Mutations in a nanobody designed against Vibrio acylphosphatase

The starting design is a 123-residue nanobody that rests its CDR2 and CDR3 loops on the β-sheet of the target, a Vibrio acylphosphatase. All structures and binding effects here are computed predictions, not measurements, and may be mistaken.

Target sequence: MNSIRSKFVVFGKVQGVGFRYHTRSFAVKLRIRGYAKNLIDGSVEVLTIASKENTSQIRDWLNIGPERAVVESVVLLEEKELIEESSVEGLELFTIL

Starting nanobody: QVQLVESGGGLVQAGGSLRLSCAASGRINDNGAMGWFRQAPGKERESVAAIFLRGNLTHYADSVKGRFTISRDNSKNTVYLQMNSLKPEDTAVYYCAANRNGKSLLEESFDYWGQGTQVTVSS

Numbering runs sequentially along each chain, without an antibody scheme. In CDR2, Phe52, Leu57 and His59 cover the target's Phe11, Val75 and Leu77. In CDR3, Lys103 and Leu105 form backbone hydrogen bonds with the target's Leu76, and Leu106 packs alongside. Every mutation is made in the nanobody, and each design is compared with the parent sequence, the best one so far.

1. Asparagine 99, a CDR3 residue without lasting target contact, is mutated to leucine. The design outperforms the start in silico and becomes the parent sequence. Leu99 makes no steady contact either, but Phe52 and Leu57 gain the target's Val9 and Leu39, respectively, and Arg54 forms a salt bridge with its Glu72. The leucine may act indirectly, by settling the loops.

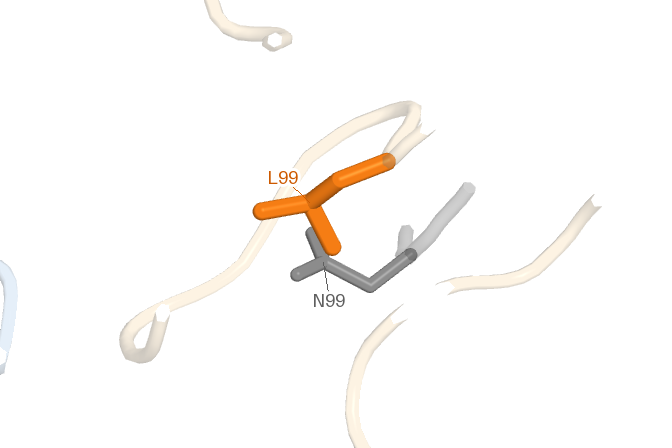
Asparagine 99 to leucine, with the old side chain gray and the new orange; target residues, blue in the close-ups, are too distant to appear here. Here and below, any dashes link polar atoms that lie close in one sampled model; a bond that most other predictions lack is treated as absent in the text.

2. Arginine 54 to threonine is combined with leucine 105 to tyrosine. The arginine contacts the target's Phe11 and Glu72, while the leucine lies against its Leu77. In silico, this design underperforms by a wide margin. No reliable binding mode emerges, and either mutation could be responsible.

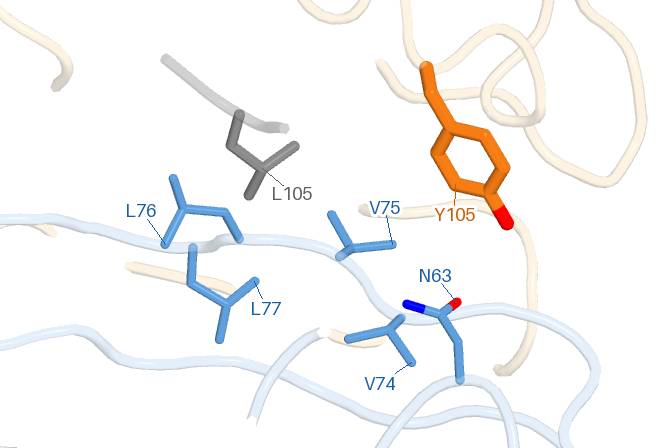
Leucine 105 to tyrosine, overlaid on the earlier pose beside target residues Val75, Leu76 and Leu77.

3. Arginine 54 goes to tryptophan and leucine 57 to arginine; the leucine touches the target's Val9, Phe11, Leu39 and Asp41. The pair underperforms in silico. Trp54 meets the target's Phe11 and Ser73 but cannot form the salt bridge, and Arg57 retains only Phe11. Lost charge pairing and reduced hydrophobic coverage may both contribute.

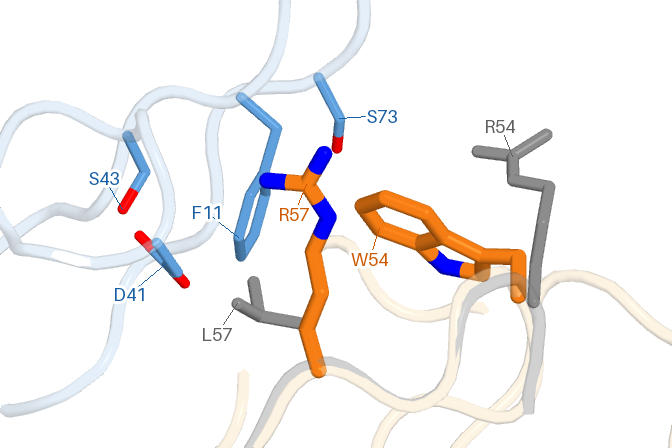
Arginine 54 to tryptophan and leucine 57 to arginine near target residues Phe11, Asp41 and Ser73, with the old binder overlaid on the new pose.

4. Lysine 103, whose backbone bonds to the target's Arg59 and Leu76, is mutated to tyrosine. The result underperforms heavily in silico. Both bonds survive, and although Leu57 loses the target's Leu39, the contacts do not account for so large a drop.

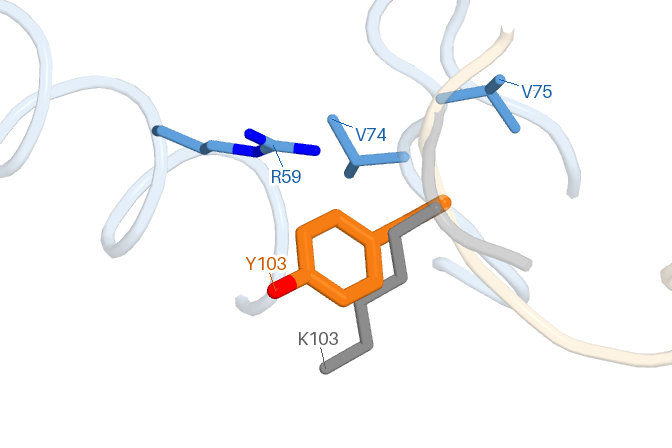
Lysine 103 to tyrosine beside target residues Arg59, Val74 and Val75.

5. Phenylalanine 52 to leucine accompanies lysine 103 to proline. The phenylalanine spans the target's Val9, Phe11, Val75 and Leu77, and the lysine supplies its backbone bonds. This design underperforms the parent sequence in silico. Pro103 keeps the bonds, but Leu52 reaches only Phe11 and Val75, and Leu57 loses the target's Phe11 and Asp41. Looser packing is a possible cause, though the mutations cannot be separated.

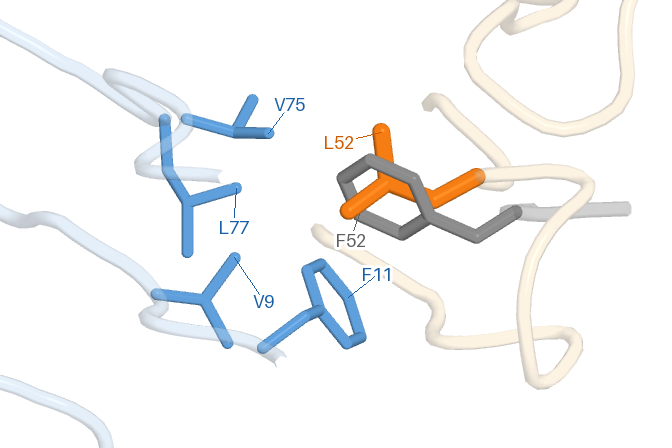
Phenylalanine 52 to leucine over target residues Val9, Phe11, Val75 and Leu77.

6. Histidine 59 to tyrosine alters a CDR2 residue that packs against the target's Leu77 and Glu78 and hydrogen-bonds to the latter. In silico, it underperforms markedly. Tyr59 holds Glu78 but loses Leu77, while Leu57 withdraws from the target's Leu39 and Asp41. The longer side chain may disturb how CDR2 sits.

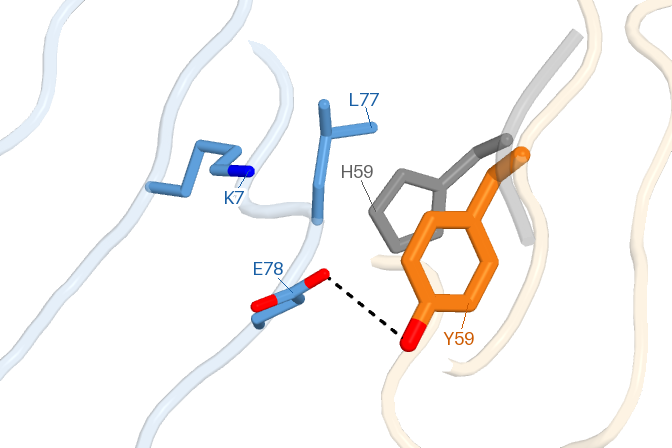
Histidine 59 to tyrosine near target residues Lys7, Leu77 and Glu78.

7. Lysine 103, bonded through its backbone to the target's Arg59 and Leu76, is changed to serine. The design underperforms in silico. Ser103 preserves both bonds and adds another to Arg59, so hydrogen bonding does not explain the result. The lysine's length or charge may matter.

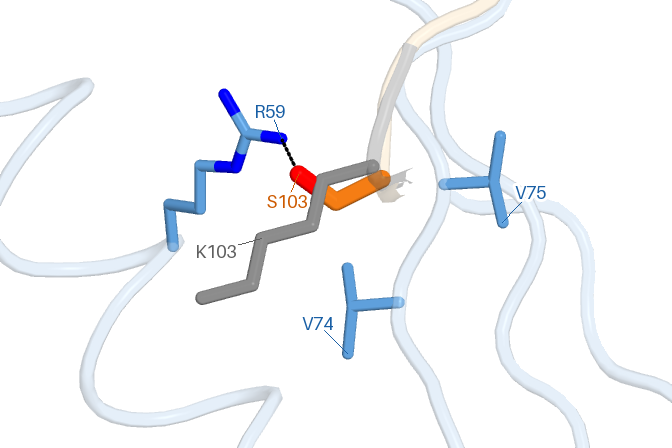
Lysine 103 to serine beside target residues Arg59, Val74 and Val75.

8. Leucine 105, which pairs its backbone with the target's Leu76 and packs against Leu77, is mutated to glutamine. This design greatly underperforms in silico, and its placement on the target is uncertain. A polar amide probably suits this hydrophobic surface poorly.

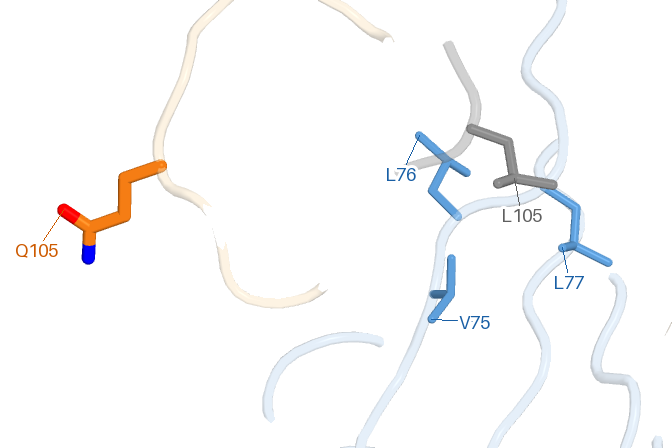
Leucine 105 to glutamine, overlaid on the earlier pose beside target residues Val75, Leu76 and Leu77.

9. Lysine 103 to glutamate is paired with leucine 106 to proline, at two positions that contact the target's Leu76. Together they underperform severely in silico. The backbone bonds persist and Glu103 meets the target's Ser73 and Val75, but the nanobody shifts and Leu57 loses the target's Val9. Charge reversal near an acidic strand, or a stiffer loop, could be the cause.

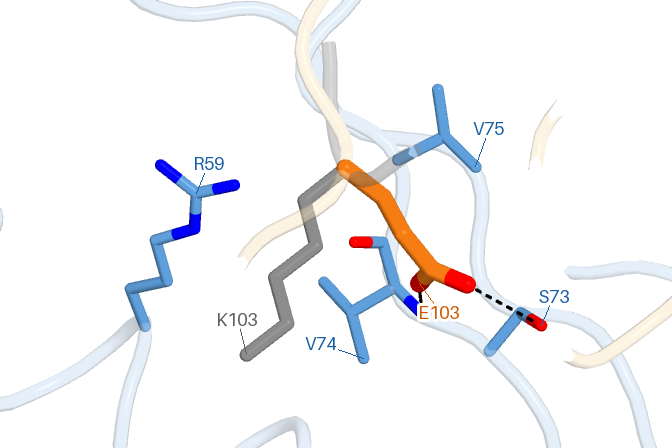
Lysine 103 to glutamate near target residues Arg59, Ser73 and Val75.

10. Glycine 55, in CDR2 and without stable target contact, is mutated to tyrosine. The design outperforms the parent sequence in silico and replaces it. Tyr55 packs against the target's Phe11, Glu72 and Ser73 and hydrogen-bonds to the last two. Phe52 gives up all but the target's Val75, while Leu57 gains Val75 and Leu77. A ring with a hydroxyl seems well matched to this boundary between nonpolar and polar surface.

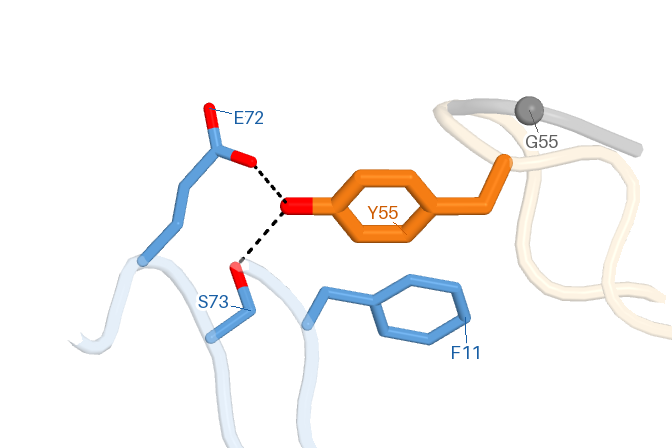
Glycine 55 to tyrosine near target residues Phe11, Glu72 and Ser73, with the old binder overlaid on the new pose.

11. Lysine 103 becomes phenylalanine and leucine 106 becomes asparagine. The lysine now also touches the target's Ser73 and Val75, and the leucine its Leu76, Glu78 and Glu79. In silico, the combination underperforms badly, yielding no dependable complex. Added bulk at 103 or lost hydrophobicity at 106 might be responsible.

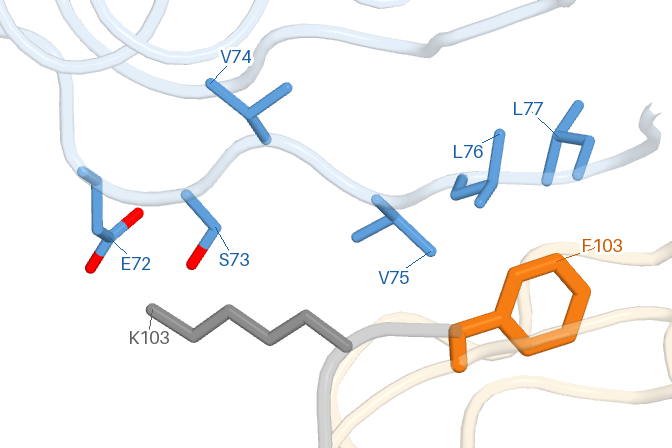
Lysine 103 to phenylalanine, overlaid on the earlier pose along target residues Glu72 to Leu77.

12. Leucine 99 to methionine, away from the interface, joins lysine 103 to valine, beside the target's Ser73 and Val75. The design underperforms substantially in silico. Val103 keeps the backbone bonds but not that packing, and Tyr55 loses its hydrogen bond to Ser73. This fits a preference for lysine, though Met99 may contribute.

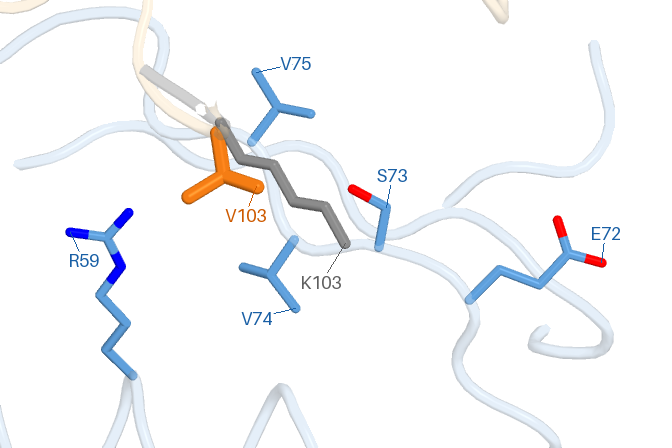
Lysine 103 to valine near target residues Arg59, Ser73 and Val75.

13. Glycine 102, a CDR3 residue with no persistent target contact, is mutated to alanine. It underperforms sharply in silico. Ala102 only grazes the target's Val75, while Tyr55 loses Ser73 and its packing against Glu72. The loop may need a backbone shape that glycine adopts most easily.

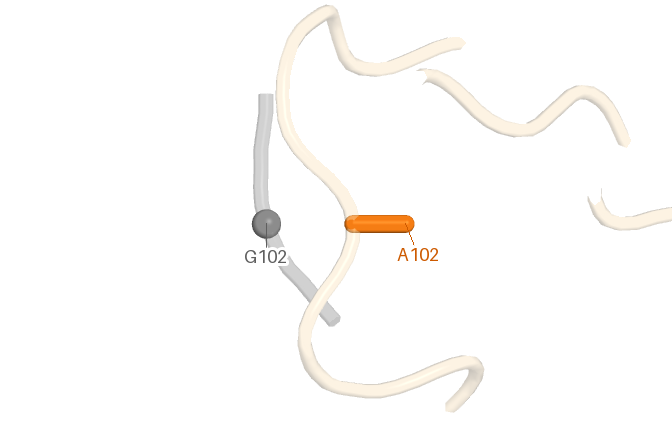
Glycine 102 to alanine, with no target residue near enough to draw.

14. Leucine 57, lying on the target's Val9, Phe11, Val75 and Leu77, is changed to phenylalanine. The design roughly matches the parent sequence in silico and is not retained. Phe57 trades Val75 for the target's Leu39, and Tyr55 loses its bond to Ser73. Gains and losses appear to cancel.

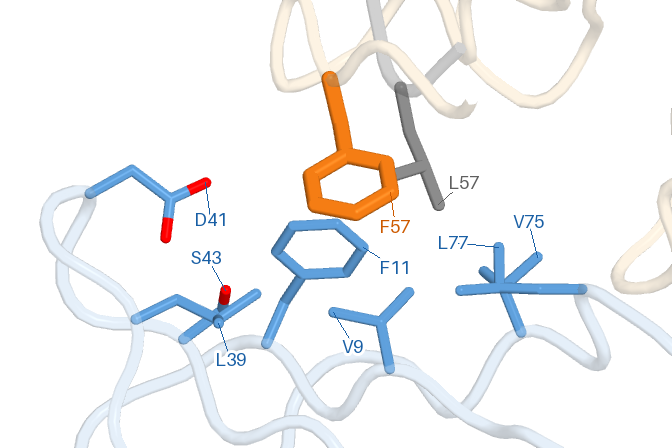
Leucine 57 to phenylalanine over target residues Val9, Phe11, Leu39, Val75 and Leu77.

15. Phenylalanine 52, now touching only the target's Val75, is mutated to isoleucine, together with leucine 57 to phenylalanine on the same hydrophobic patch. This design outperforms in silico, and both mutations enter the parent sequence. Phe57 packs as in design 14, Ile52 covers the target's Phe11 and Val75, and Leu105 gains Val75. Since Phe57 alone is neutral, Ile52 appears to supply the gain in this setting, perhaps by fitting better beside the ring.

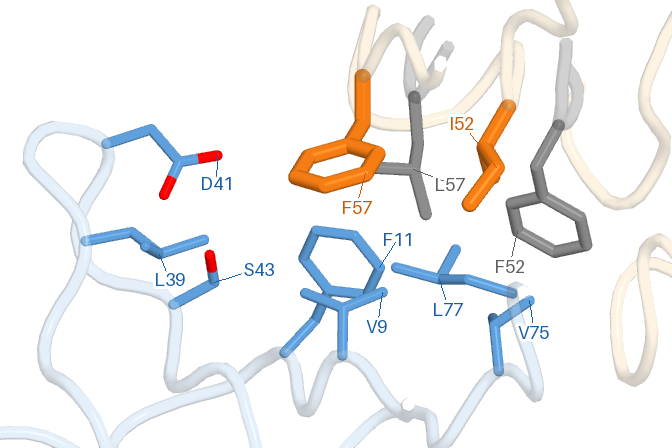
Phenylalanine 52 to isoleucine and leucine 57 to phenylalanine over target residues Val9, Phe11, Leu39, Val75 and Leu77.

16. Phenylalanine 57 to valine is combined with glycine 102 to serine. The ring covers the target's Val9, Phe11, Leu39 and Leu77, and the glycine skims its Val75. In silico, the design underperforms. Val57 reaches only Phe11, and Ser102 makes no steady contact. Reduced coverage and an altered loop are both plausible causes.

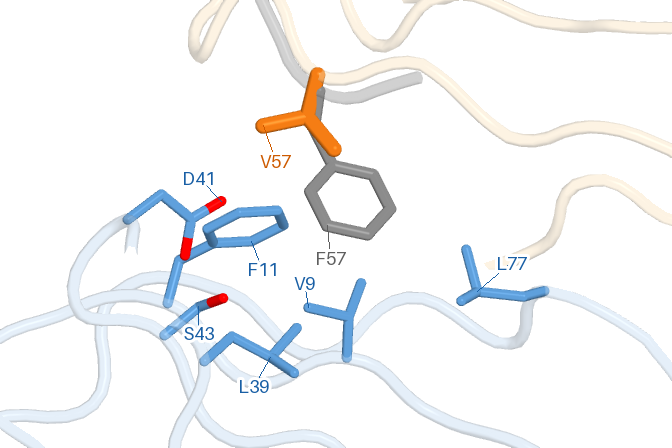
Phenylalanine 57 to valine over target residues Val9, Phe11, Leu39 and Leu77.

Design 15 is the best overall, carrying Ile52, Tyr55, Phe57 and Leu99. It far outperforms the start in silico, with a confidently predicted interface.

Final nanobody: QVQLVESGGGLVQAGGSLRLSCAASGRINDNGAMGWFRQAPGKERESVAAIILRYNFTHYADSVKGRFTISRDNSKNTVYLQMNSLKPEDTAVYYCAALRNGKSLLEESFDYWGQGTQVTVSS

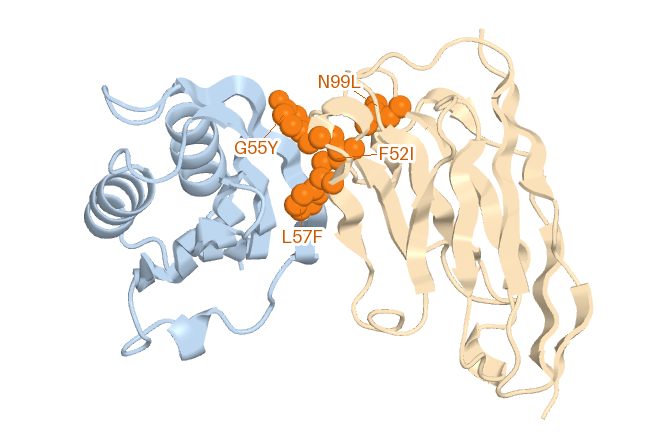
The final complex, with the target pale blue, the nanobody pale orange and side chains that differ from the start as orange spheres.

The predictions favor a binder that covers the target's Val9, Phe11, Leu39, Val75 and Leu77 with hydrophobic side chains, here a branched Ile52 beside an aromatic Phe57. At the margins, they favor Tyr55 hydrogen-bonded to the target's Glu72 and His59 to its Glu78. In CDR3, they favor backbone pairing with the target's Leu76 through Lys103 and Leu105, with Leu106 packed alongside, Gly102 retained and Leu99 as likely indirect support. They disfavor tyrosine at 59, glutamine at 105, alanine at 102 and every tested design lacking Lys103, even when its backbone bonds survive. Small or charged residues at 57 also look unfavorable, though these are tested only alongside other mutations.